The surface this nanobody covers is a mostly helical patch on a DUF305 domain-containing protein from Acinetobacter. Two helical stretches and the short loop between them present lysines and an arginine alongside tyrosines and aliphatic side chains.

Target sequence: MSEQQSATTSNSNDSSEFYSLSTRAYMELTSRMHADMQINYTGNADIDFMRGMIPHHQVVVDMAKVALKYGYDPEVRMLAKNMILAQDIDIKVINAWLKRHFL

Starting nanobody: QVQLQESGGGLVQAGGSLRLSCAASGSIIRFISVDWDRQAPGKQRELVATILRSGSTGYADSVKGRFTISRDNAKNTVYLQMNSLKPEDTAVYYCNAIEFDSGDDLIIYWGQGTQVTVSS

Numbering runs sequentially along each chain, with no antibody scheme. At the outset, the binder's CDR1 reaches target Lys69, Arg77 and Lys81, CDR2 lies against Tyr70, Tyr72 and Arg77, and CDR3 meets Lys65, Leu68, Lys69 and Lys81. Framework Leu47 rests on target Pro74, Arg77 and Met78.

All structures and changes in binding here are predictions, not measurements. Each step edits the incumbent, meaning the best binder design so far, and is compared with it.

## Step 1: G58K/D104V

This pair is predicted to weaken binding, so the starting design stays. Gly58 in CDR2 only grazes target Tyr72 and Pro74, while Asp104 in CDR3 makes a backbone hydrogen bond to target Lys65. The variant cannot be placed reliably. Crowding at 58 or the loss of negative charge near Lys65 could each contribute.

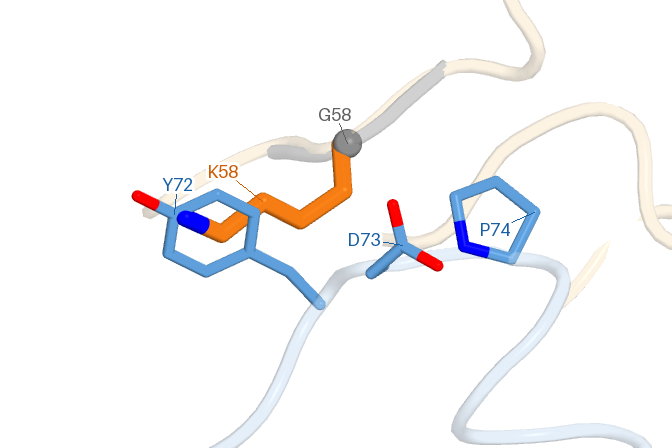
G58K overlaid on the earlier pose near target Tyr72, Asp73 and Pro74, with the old side chain gray, the new one orange and target residues blue. The close-ups each come from a single predicted structure, whose polar contacts are dashed; the discussion ignores those that don't recur across predictions.

## Step 2: L52Y

Predicted binding is about the same, and the edit is not kept. Leu52 in CDR2 sits against target Tyr70 and Tyr72. An aromatic ring seems a reasonable partner for them, but the variant's pose is uncertain and offers no evidence of stacking.

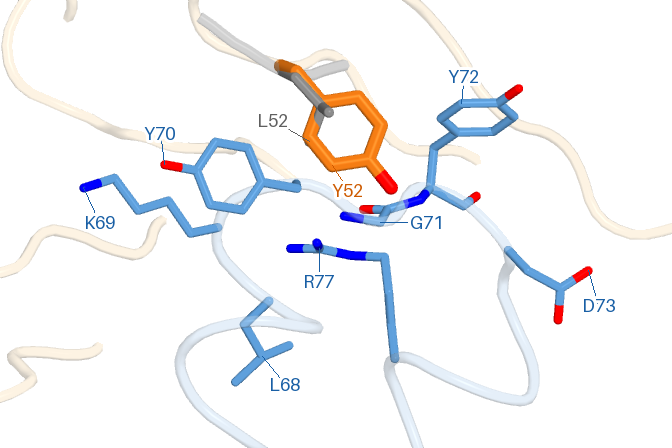
L52Y overlaid on the earlier pose beside target Tyr70, Tyr72 and Arg77.

## Step 3: F100I

The variant scores level with the incumbent, which stays. Phe100 in CDR3 lies against target Lys65 and Lys69, whereas isoleucine only brushes Lys69. Losing that contact at no clear cost suggests the ring contributes little here.

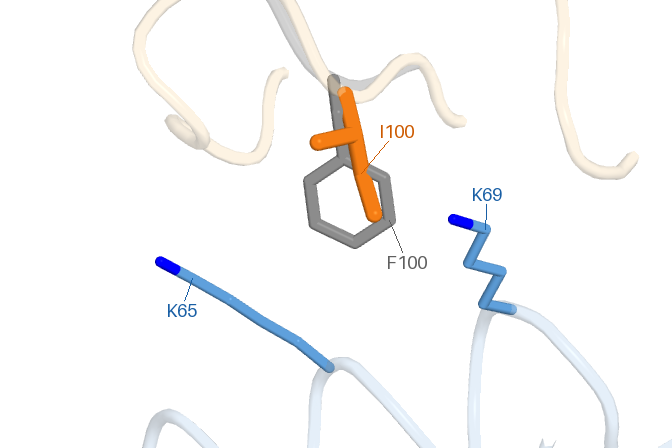
F100I with target Lys65 and Lys69.

## Step 4: D104W/I108W

This variant is a better predicted binder and becomes the incumbent. Trp104 keeps the backbone hydrogen bond to target Lys65 and adds packing against Lys65, Val66, Lys69 and Tyr70. Further along CDR3, Ile108 has no consistent partner, but Trp108 reaches target Lys81. Binder Leu106 loses its contact with Lys65.

Lysine has a long hydrocarbon stem beneath its charged tip, and a broad indole ring can cover that stem. This plausibly helps at both sites, though the step cannot divide the credit.

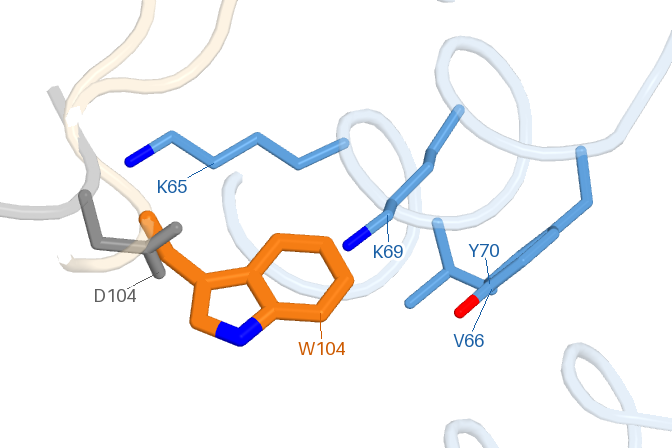
D104W with target Lys65, Val66, Lys69 and Tyr70.

## Step 5: Y59F/F100R

Predicted binding is much weaker, and both edits are dropped. Tyr59 in CDR2 has only glancing contact with target Pro74 and loses just a hydroxyl. Arg100 brings positive charge to a position flanked by target Lys65 and Lys69. Repulsion is the likelier explanation, but no dependable pose confirms it.

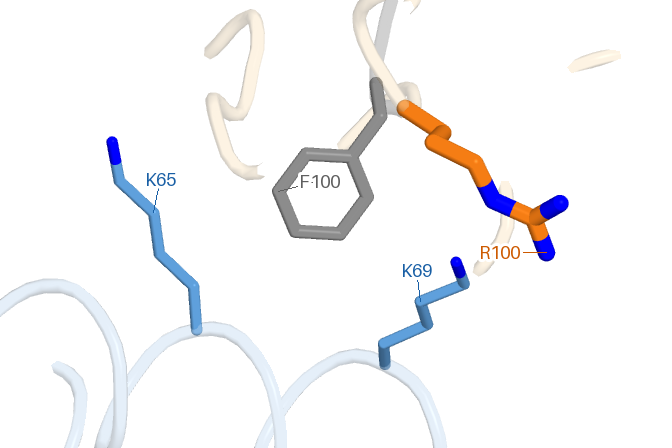
F100R with target Lys65 and Lys69.

## Step 6: D35Y/W104M

The pair scores far below the incumbent and is discarded. Asp35 in CDR1 forms salt bridges with target Arg77 and Lys81, which a bulky, neutral tyrosine cannot replace. Methionine also gives up Trp104's broad face against target Lys65, Val66, Lys69 and Tyr70. With the pose unresolved and two contact sites changed, neither edit can take the blame alone.

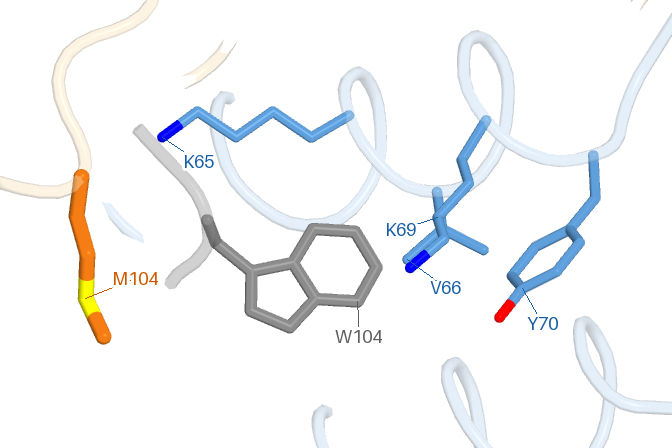
W104M overlaid on the earlier pose near target Lys65, Val66, Lys69 and Tyr70.

## Step 7: Y59G/N96K

These edits are expected to reduce affinity sharply, so the incumbent stands. Asn96 in CDR3 hydrogen-bonds to target Lys81, and lysine there would set like charges side by side. Glycine at 59 removes a side chain that skims target Pro74 and may loosen the binder's own strand. Both explanations are inferences, since the variant has no trustworthy placement.

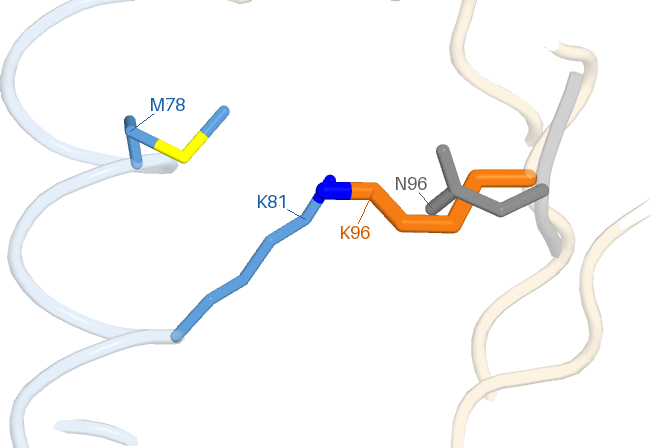
N96K overlaid on the earlier pose near target Met78 and Lys81.

## Step 8: S54D/W108I

The result is a poorer predicted binder and is not carried forward. Ser54 in CDR2 has no regular target contact, while position 108 reverts to the isoleucine that had none in the starting design. Losing the ring against target Lys81 is a plausible cause, although the pose is uncertain and Asp54 may play a part.

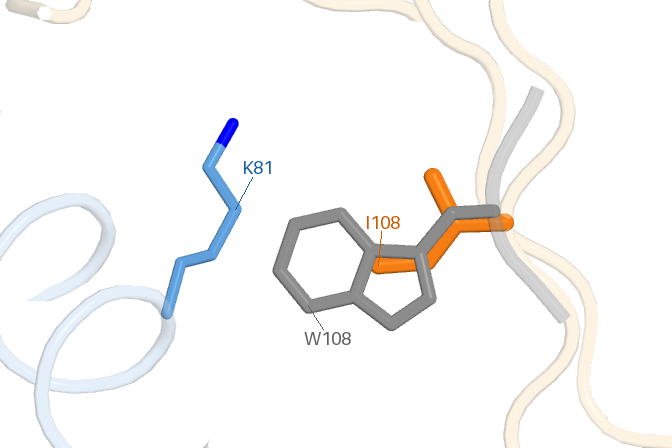
W108I with target Lys81.

## Step 9: I32W/W108E

Predicted binding is far weaker, and the variant is set aside without a reliable pose. Ile32 in CDR1 touches target Lys69, where tryptophan may be too large. Glutamate at 108 could in principle pair with target Lys81, but any such attraction fails to make up for the combined changes.

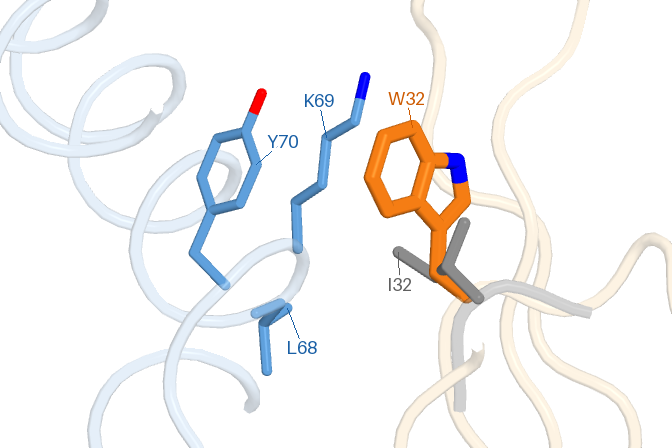
I32W overlaid on the earlier pose near target Leu68, Lys69 and Tyr70.

## Step 10: W108T

This single edit is predicted to weaken binding greatly and is rejected. The variant cannot be positioned with confidence, but here the loss belongs to position 108 alone. Threonine is probably too short to cover target Lys81 as tryptophan does, a reading that also fits the isoleucine and glutamate variants.

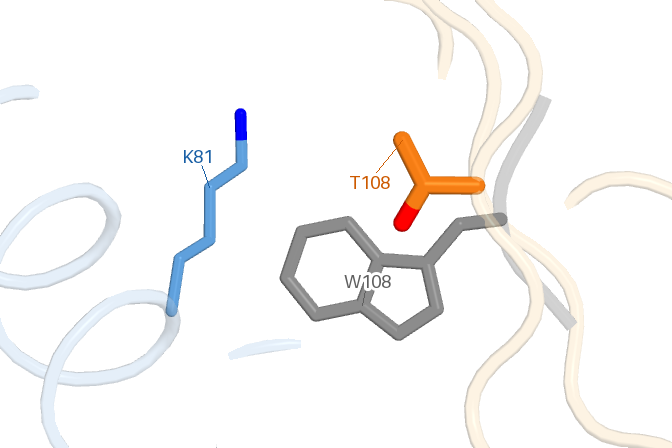
W108T with target Lys81.

## Step 11: T57K/Y59I

The pair scores above the incumbent and replaces it. Both CDR2 positions stay marginal, with 57 grazing target Tyr72 and 59 grazing target Pro74 before and after. The new contacts come from their neighbors: binder Ser56 now meets Tyr72, and framework Ala60 meets Pro74. The segment may settle closer to the target, though the edited side chains' own contacts do not explain the gain.

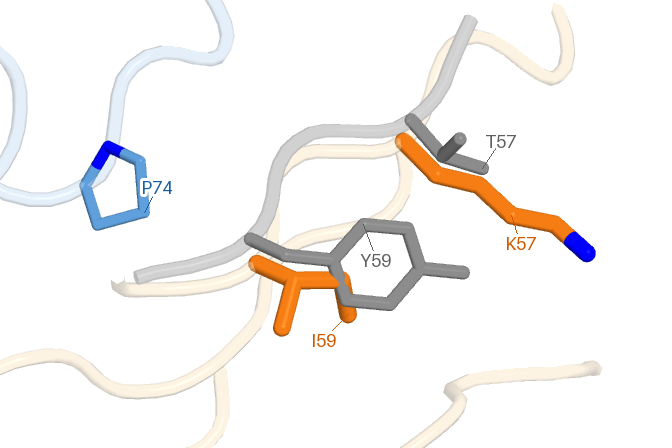
Y59I and T57K with target Pro74.

## Step 12: S56N

Predicted binding is essentially unchanged, so Ser56 stays. Asparagine rests against target Tyr72 just as serine does, suggesting that either small polar side chain suits this part of CDR2.

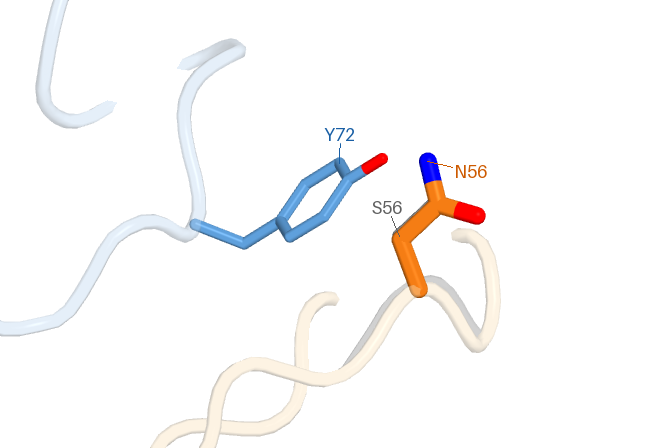
S56N with target Tyr72.

## Step 13: I98L/W108E

This variant is a much poorer predicted binder and is dropped. In the incumbent, CDR3's Ile98 contacts target Leu68, and Trp108 now spans target Lys81 and Ile84. Glutamate is a poor match for the nonpolar Ile84. Given step 10, losing tryptophan could account for the result, but the pose is indeterminate and Leu98 is not tested alone.

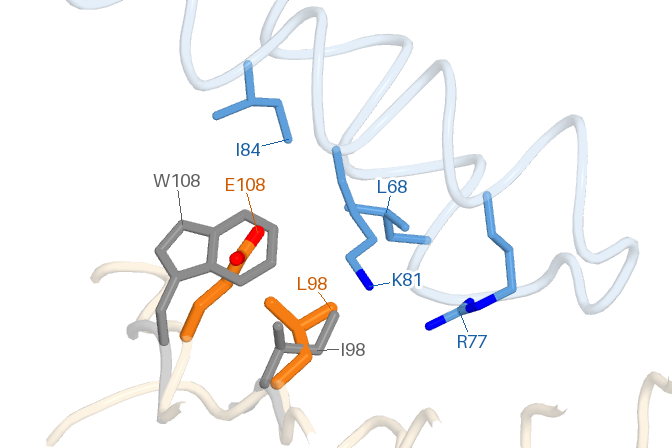
W108E and I98L overlaid on the earlier pose near target Leu68, Arg77, Lys81 and Ile84.

## Step 14: K57T/W108I

These two reversions are expected to reduce affinity, and neither is kept. Position 57 skims target Tyr72 with either side chain. Ile108, however, gives up the contacts with target Lys81 and Ile84, and binder Trp104 loses target Val66. The contacts point toward 108, consistent with a need for reach as well as hydrophobicity.

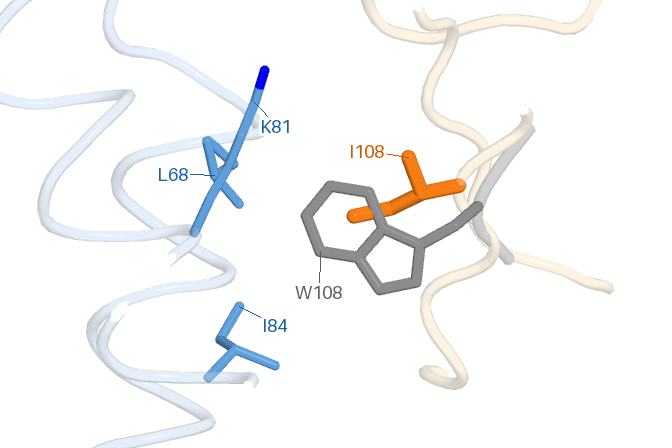
W108I with target Leu68, Lys81 and Ile84.

## Step 15: I32T

Predicted binding is stronger, making this the new incumbent. Threonine keeps isoleucine's branched shape and its contact with target Lys69, while being smaller and more polar. Binder Trp104 also gains contact with target Ala25. The smaller CDR1 residue may let CDR3 settle differently, but the contacts at 32 do not themselves explain the improvement.

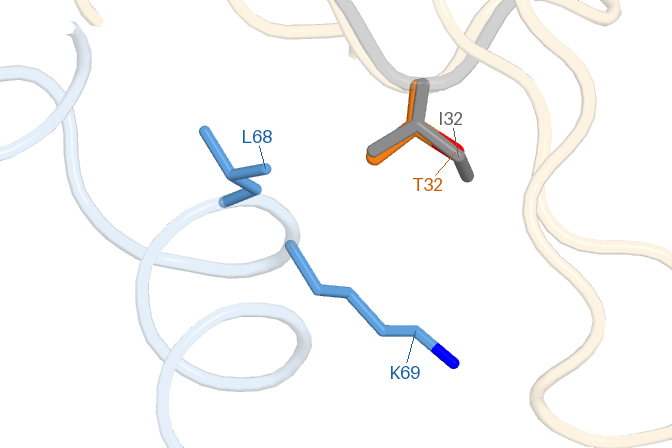
I32T with target Leu68 and Lys69.

## Step 16: L52Q/W104V

The variant scores about even with the incumbent and is not adopted. Gln52 trades leucine's packing on target Tyr70, Gly71 and Tyr72 for hydrogen bonds to the backbone of target Leu68 and Gly71. Val104 holds none of tryptophan's contacts with target Ala25, Lys65, Val66 and Lys69, and binder Arg45 loses its contact with target Met78.

The new hydrogen bonds may offset the lost packing, or Trp104 may matter less than its footprint suggests.

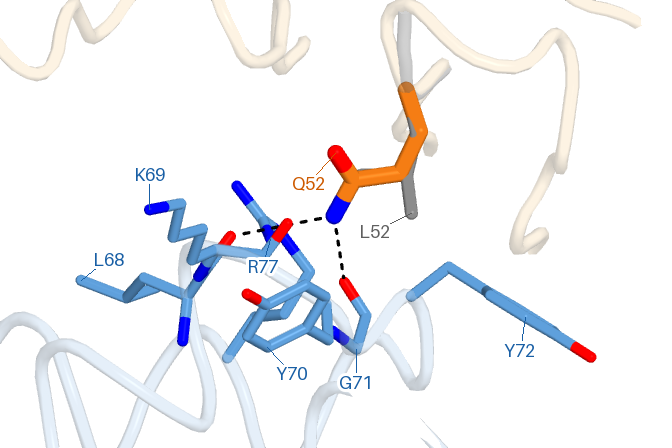
L52Q with target Leu68, Tyr70, Gly71 and Tyr72.

## Step 17: N96V/F100I

This pair is expected to enhance affinity and takes over as incumbent. Val96 gives up the hydrogen bond to target Lys81 and only brushes it. Ile100 keeps phenylalanine's contacts with target Lys65 and Lys69. Elsewhere, binder Leu106 returns to Lys65 and framework Trp110 reaches target Leu85.

Branched nonpolar residues may help CDR3 fit along the helices. F100I alone made no clear difference in step 3, which hints at Val96 or the combination, but the background has since changed.

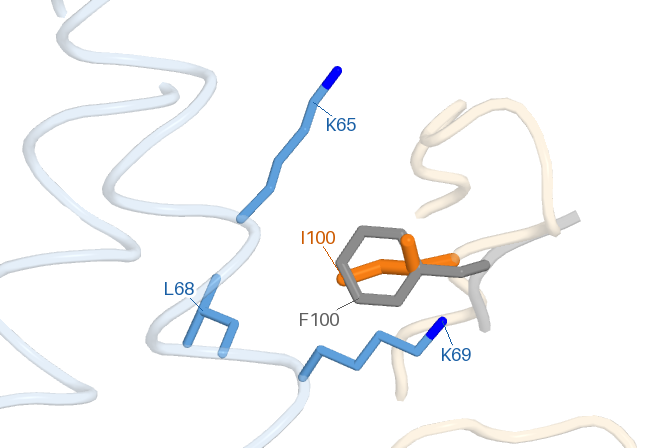
F100I with target Lys65, Leu68 and Lys69.

## Step 18: S33A

Predicted binding hardly moves, and the incumbent is retained. Ser33 in CDR1 hydrogen-bonds to target Arg77, whereas alanine just grazes Arg77 and Leu68. Binder Leu52 gains contact with target Gly71, and Ile100 with target Leu68. Either the hydrogen bond is worth little or the added packing compensates.

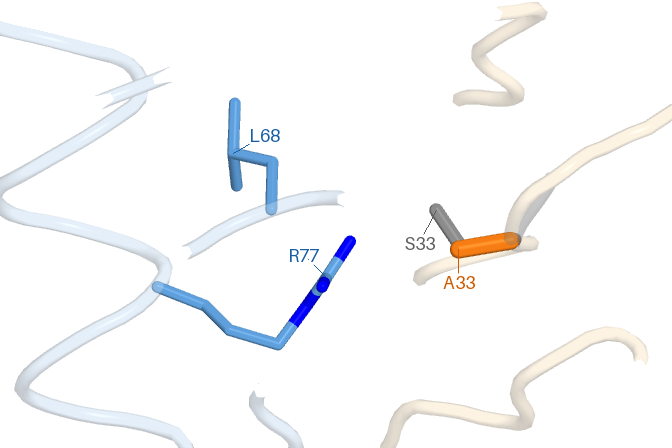
S33A with target Leu68 and Arg77.

## The final design

The best design comes from step 17 and carries I32T/T57K/Y59I/N96V/F100I/D104W/I108W. It is a far better predicted binder than the start, although its modelled interface is only moderately confident.

Final nanobody: QVQLQESGGGLVQAGGSLRLSCAASGSIIRFTSVDWDRQAPGKQRELVATILRSGSKGIADSVKGRFTISRDNAKNTVYLQMNSLKPEDTAVYYCVAIEIDSGWDLIWYWGQGTQVTVSS

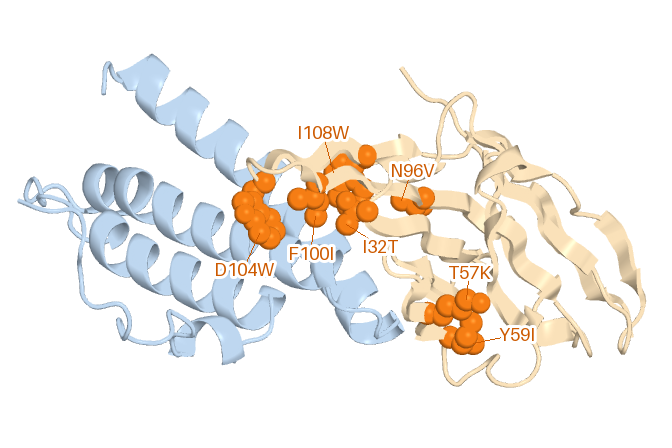
The final complex, with the target pale blue, the binder pale orange and side chains that differ from the start as orange spheres.

## What this target wants

The predictions favor a large aromatic residue at binder position 108, where tryptophan ends up covering target Lys81, Ile84 and Leu85, with Trp110 beside it on Leu85. This is the best-supported preference, since every variant replacing it scores lower.

The favored design also meets the target's positive center with acidic and polar groups. Binder Asp35 pairs with Arg77 and Lys81, framework Asp37 pairs with Lys81, and Ser33 and Thr50 hydrogen-bond to Arg77. The Ser33 hydroxyl appears dispensable, while the others are never tested alone.

Around that center, the models favor nonpolar cover. Binder Ile98 meets target Leu68, Leu47 meets Pro74, Arg77 and Met78, and Ile100, Trp104 and Leu106 cover the Lys65 side of the patch, though the need for tryptophan at 104 is less certain. Small, polar threonine is preferred to isoleucine at 32. Near target Tyr72, binder positions 52 and 56 look tolerant, and Lys57 with Ile59 is favored as a pair.

The predictions argue most clearly against shrinking 108. On the weaker evidence of paired edits, they also disfavor glutamate there, bulk at 32, replacing Asp35 with tyrosine, and positive charge at 96 or 100, right beside the target's lysines.